User: The target is a type II toxin-antitoxin system RelE/ParE family toxin.

Target sequence: MIQSFGNKETEAVFKRQRTRRFGAFQKPALVKLLMLHAATRIEDLRVPPGNRLEALKGDRAGQYSIRINQQWRICFRFENGDAYDVEISDYH

Starting nanobody sequence: EVQLVESGGGLVQPGRSLTLSCAASGFTIINSVLGWYRQAPGKQRELVAAIYFTYSGYADSVKGRFTISRDNAKNSIYLQMNSLRPEDTALYYCAAGNVDTYDDYWGQGTQVTVSS

Predicted starting complex, target first:
């Protein structure tokens, strides 16, 4: 379940509010955020496989990501069934 | 035509229970992330429960009292609300996001009022 967001724009998408920054992919972003909210274990997010669930490395070690599209991901920490610092991020 | 139609709202006393229903038509709920939102007057919209596949999550304020469920054969979503409190008073509406097309739908809502 989502407990915190890394920025206001990601939270706005989750609340079904229009955003300028994420407007082009706001619908797929919302669906992925709802999946993250429903998840109780990190393994839940392996379905559907298009999520491309990834444990991040380097500067983001301790975080995970799921894919929105080829350029955008949702990054988050996942602890004890909860997601923290949830953020839509540009990720090549 | 895609529709989500909520029902089951009403006026109830604190401590009582209600079951909300949401009938979907024009799409199958199997391929969707499904949720119940609520909005009280003067408050921001709040996601109270979501379900996808076999997994469900809840807002802290309703955990242990509310249960989201689905019946794929009836193409319907439910919210069982137990131990209702005055602060649960809100317009409740269901929503769906298709995981393949990302089409996003929601209903008109059903009013739940919890008061003495």
């Amino acid at each position: 379940m989502i407990q915190s967001f890394g920025n206001k724009e990601t939270e706005a998408v989750f609340k079904r509010q229009r955003t300028r920054r994420f407007g082009a992919f706001q619908k797929p972003a919302l669906v992925k955020l709802l999946m993250l909210h429903a998840a109780t274990r990190i393994e839940d997010l392996r379905v559907p496989p298009g999520n491309r669930l990834e444990a991040l490395k380097g500067d983001r070690a301790g975080q995970y990501s799921i894919r929105i599209n080829q350029q955008w991901r949702i990054c988050f920490r996942f602890e004890n069934g909860d997601a923290y610092d949830v953020e839509i991020s540009d990720y090549h | 035509e895609v529709q989500l139609v909520e029902s089951g709202g009403g006026l109830v006393q604190p401590g009582r229970s209600l079951t909300l229903s949401c009938a979907a038509s024009g799409f199958t709920i199997i391929n969707s992330v499904l949720g119940w939102y609520r909005q009280a007057p003067g408050k921001q919209r709040e996601l109270v429960a979501a379900i996808y596949f076999t997994y469900s999550g809840y807002a802290d304020s309703v955990k242990g009292r509310f249960t989201i469920s689905r019946d794929n054969a009836k193409n319907s979503i439910y919210l069982q609300m137990n131990s209702l409190r005055p602060e649960d008073t809100a317009l409740y509406y269901c929503a769906a996001g298709n995981v393949d097309t990302y089409d996003d739908y929601w209903g008109q809502g059903t009013q739940v009022t919890v008061s003495s």

Advisor: Every structure and outcome here is a computed prediction, unconfirmed by experiment.

User: Does Y55S+Y58N make this binder stickier to the target?

Advisor: Yes, it is predicted to be far stickier and becomes the reference. In CDR2, Ser55 keeps the tyrosine's hydrogen bond to target Asp44 but rests against Ala39 instead of Ala38. Asn58 gains a backbone hydrogen bond with target His37, which Tyr58 only grazes. Binder Tyr52 and Phe53 also gain contacts with target Val47. Neither mutation can be credited alone.

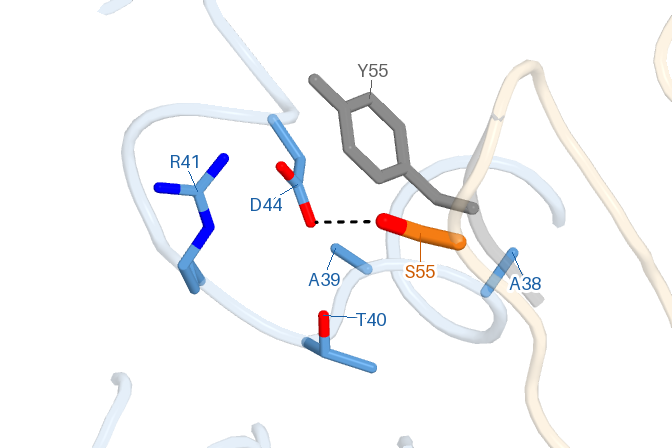
Y55S beside target Ala38, Ala39 and Asp44, with the old side chain gray, the new one orange and target residues blue. Here and below, any dashes link polar atoms that lie close in one sampled model; the text goes by what most predictions agree on, which may be fewer bonds.

User: If the binder carries S56I+V99I, does binding get stronger?

Advisor: No, predicted binding weakens sharply. Ile56 loses Ser56's backbone-to-backbone hydrogen bond with target Ala38, while Ile99 in CDR3 touches target Met35 as valine does. That suggests trouble at position 56, without isolating it.

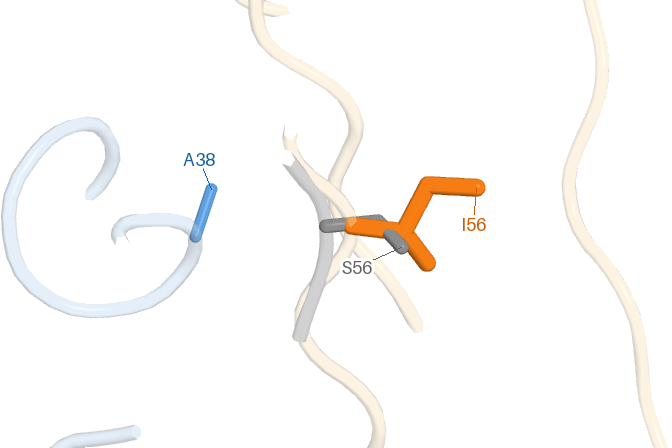
S56I beside target Ala38.

User: How does G57L stack up against the reference?

Advisor: Far behind it in predicted binding. Gly57 in CDR2 brushes target Met1, His37 and Ala38, and the mutant cannot be placed reliably on the target. There is probably too little room for leucine.

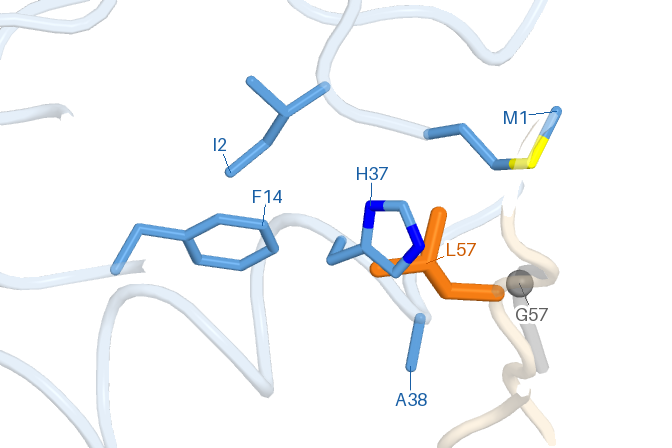
G57L laid onto the reference's pose, near target Met1, His37 and Ala38.

User: Should A50L bind worse than the reference, or better?

Advisor: Worse, by the prediction. Ala50 in CDR2 lightly touches target Leu34, His37 and Ala38. Leucine presses against the first two, but binder Leu47 loses its contact with Leu34, so the added bulk may displace a neighbour.

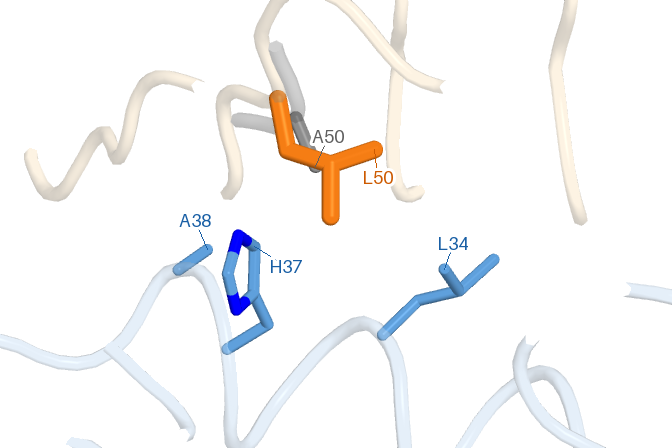
A50L beside target Leu34, His37 and Ala38.

User: Does Y102D make the binder stickier?

Advisor: No, it is predicted to be far less sticky. Tyr102 in CDR3 lies against target Lys27, Pro28 and Val31, in a helix. With aspartate the binding pose is uncertain, plausibly because a short, charged group cannot replace the ring's broad packing surface.

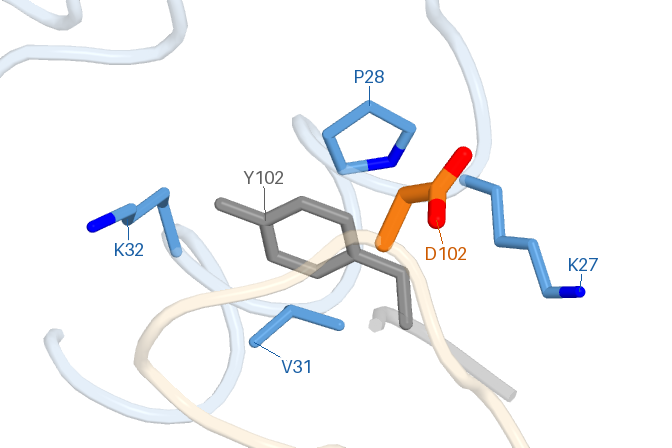
Y102D beside target Lys27, Pro28 and Val31.

User: With Y102E, does binding get stronger?

Advisor: No, modelled binding weakens greatly, and again no reliable pose emerges. Glutamate reaches farther than aspartate, yet even with target Lys27 nearby, a negative charge seems a poor exchange for the ring's packing.

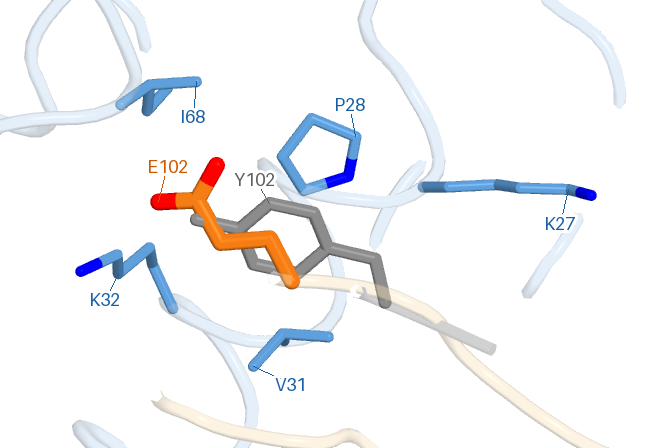
Y102E near target Lys27, Pro28, Val31 and Lys32.

User: Where does Y52I stand against the reference?

Advisor: Far behind in computed binding. Tyr52 in CDR2 contacts target Met35 and Val47 and hydrogen-bonds to the Val47 backbone. Isoleucine keeps only Met35, presumably because it lacks both the reach and the hydroxyl.

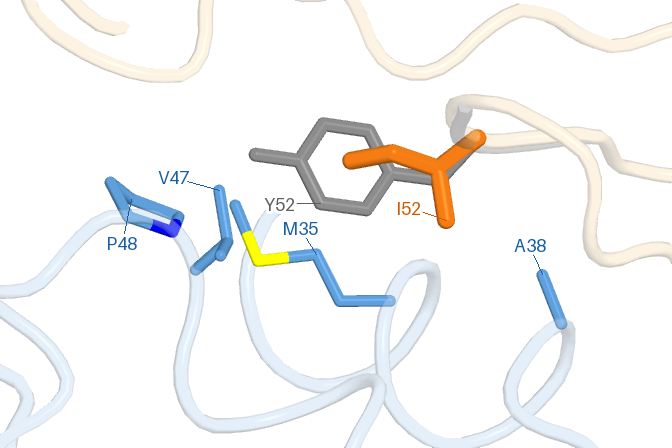
Y52I beside target Met35, Val47 and Pro48.

User: Should we expect S56L+Y102I to bind worse or better than the reference?

Advisor: It is expected to bind far worse. Leu56 touches target Asp44 but gives up the backbone hydrogen bond with Ala38. Ile102 meets the same target residues as tyrosine, though perhaps less snugly. Either mutation, or both, could be responsible.

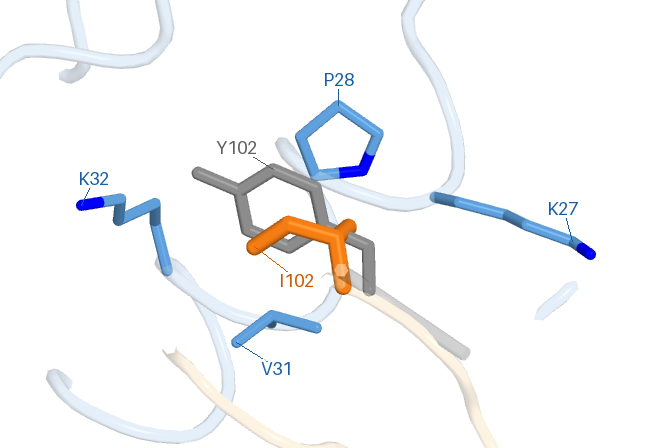
Y102I beside target Lys27, Pro28 and Val31.

User: Is the binder stickier with D104G?

Advisor: No, it is modelled as much less sticky. Asp104 in CDR3 forms a salt bridge with target Arg16, whereas glycine makes no lasting contact. The binder's framework Tyr37 also loses its hydrogen bond to Arg16, suggesting that the aspartate holds this arginine in place.

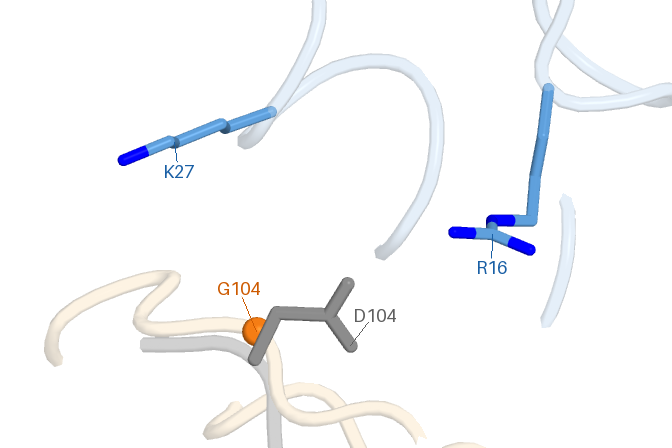
D104G beside target Arg16 and Lys27.

User: If the binder carries N58Y+Y102D, does binding strengthen?

Advisor: No, predicted binding falls steeply. The pose is too uncertain to tell what replaces Asn58's bond with target His37 or Tyr102's packing. Y102D is very damaging alone, so this says little about N58Y.

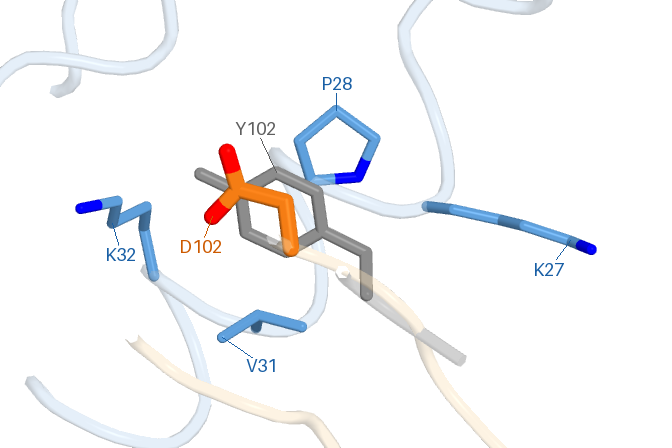
Y102D in the double mutant, near target Lys27, Pro28 and Val31.

User: How does G97L compare with the reference?

Advisor: It comes out ahead in predicted binding and becomes the reference. Gly97 in CDR3 hardly reaches target Val31, while leucine settles against both Leu30 and Val31. Binder Val99 also gains contact with Val31, and Ser55 bonds to the target's Ala38 backbone. In exchange, binder Leu47 loses target Leu34, and binder Tyr52 loses its packing and hydrogen bond with target Val47. Covering the hydrophobic helix face appears to outweigh those losses.

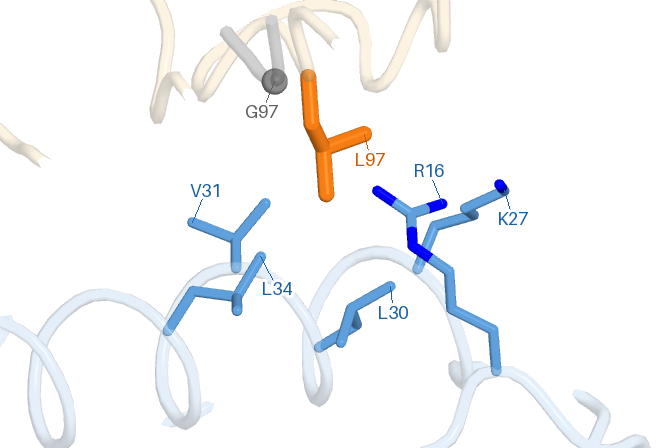
G97L beside target Leu30, Val31 and Leu34.

User: Should N58Q+D104W bind worse than this reference, or better?

Advisor: Far worse, according to the prediction. Gln58 keeps the backbone hydrogen bond with target His37. Trp104 lies against target Arg16 and Leu30 but forfeits the salt bridges that Asp104 now makes with Arg16 and Lys27. Binder Tyr37 loses its bond to Arg16, and binder Arg45 ends up near that like charge. In CDR2, Tyr52 regains its bond to target Val47 but leaves Pro48, and Ser55 loses its bond to target Ala38. Given D104G, the missing negative charge is the likeliest cause.

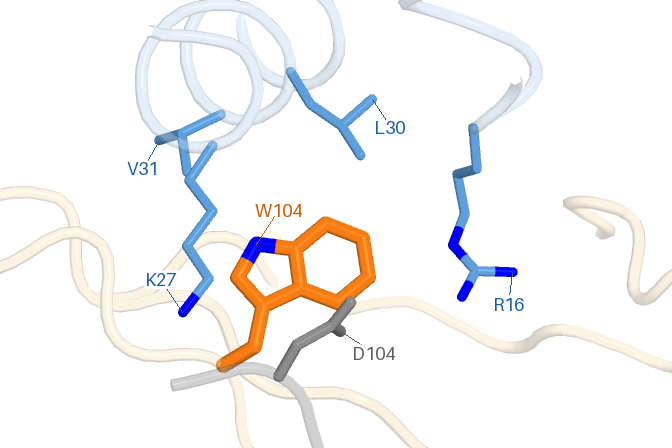
D104W beside target Arg16, Lys27 and Leu30.

User: Does S56A make the binder stickier?

Advisor: No, it is predicted to be about equally sticky, so the reference keeps Ser56. Alanine preserves the backbone hydrogen bond with target Ala38, which suggests that the serine hydroxyl contributes little.

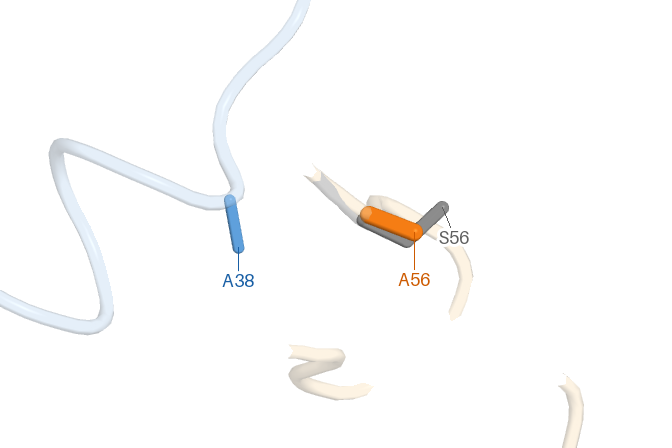
S56A beside target Ala38.

User: With F53R+N58Y, does binding get stronger?

Advisor: Yes, modelled binding strengthens, and this mutant becomes the reference. Arg53 in CDR2 leans on target Val47 as phenylalanine does. Tyr58 retains the backbone hydrogen bond with target His37 and adds packing against Met1. That may help, but the starting design's Tyr58 only skims those residues, so its surroundings seem to matter, and the gain cannot be assigned to either mutation.

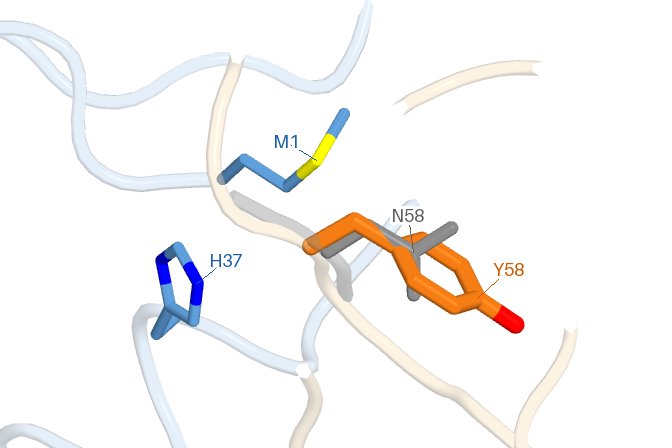
N58Y beside target Met1 and His37.

User: How does S56G stack up against the reference?

Advisor: Roughly level in predicted binding, so Ser56 stays. Glycine makes the same hydrogen bond with target Ala38, as this link between backbones needs no side chain.

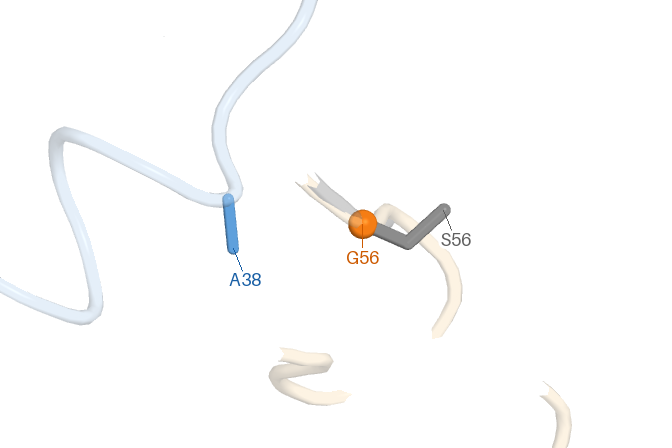
S56G beside target Ala38.

User: Is G57A+N98I expected to bind worse or better than the reference?

Advisor: It is expected to bind worse. Ala57 sits more firmly against target Met1 and His37 than glycine, but binder Tyr58 loses Met1 and binder Leu47 loses target Phe14. Position 98 in CDR3 only grazes target Val31 with either residue. Crowding at 57 would fit G57L too, although N98I may contribute.

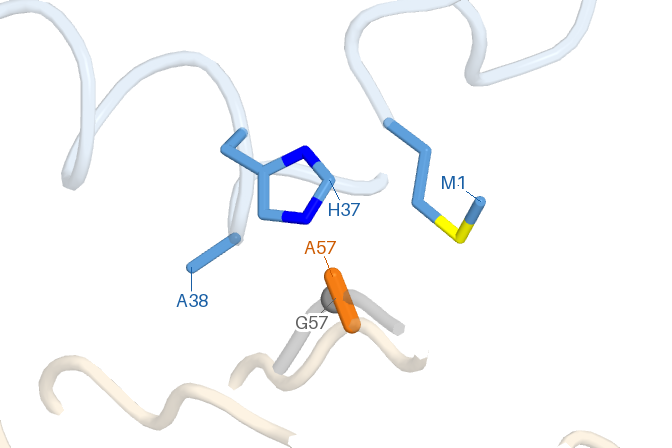
G57A beside target Met1, His37 and Ala38.

User: Which design is best overall?

Advisor: The one carrying F53R+Y55S+G97L, with position 58 back at its starting tyrosine. It is predicted to bind far better than the start, with a confidently modelled interface.

Its sequence is: EVQLVESGGGLVQPGRSLTLSCAASGFTIINSVLGWYRQAPGKQRELVAAIYRTSSGYADSVKGRFTISRDNAKNSIYLQMNSLRPEDTALYYCAALNVDTYDDYWGQGTQVTVSS

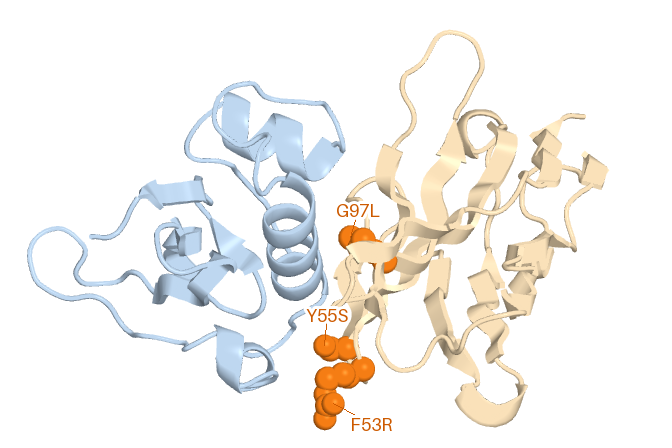
The whole final complex, with the target pale blue, the binder pale orange and the side chains of F53R+Y55S+G97L as orange spheres.

User: What does this target want from a binder?

Advisor: The predictions favor hydrophobic cover for the target helix from Lys27 to Met35, supplied by binder Leu97, Val99, Tyr102 and Tyr52. They also favor a negative charge at binder position 104, where aspartate pairs with target Arg16 and Lys27 while framework Tyr37 and Trp106 contact the arginine.

In CDR2, they favor hydrogen bonds involving the backbone at target His37 and Ala38, with serine, alanine or glycine at binder position 56 and glycine at 57. Arg53, Ser55 and Tyr58 suit the best design, though each is supported only by paired mutations.

They argue against bulk at binder positions 50 and 57, and probably 56, as well as isoleucine at 52, an acidic residue at 102 and loss of the charge at 104.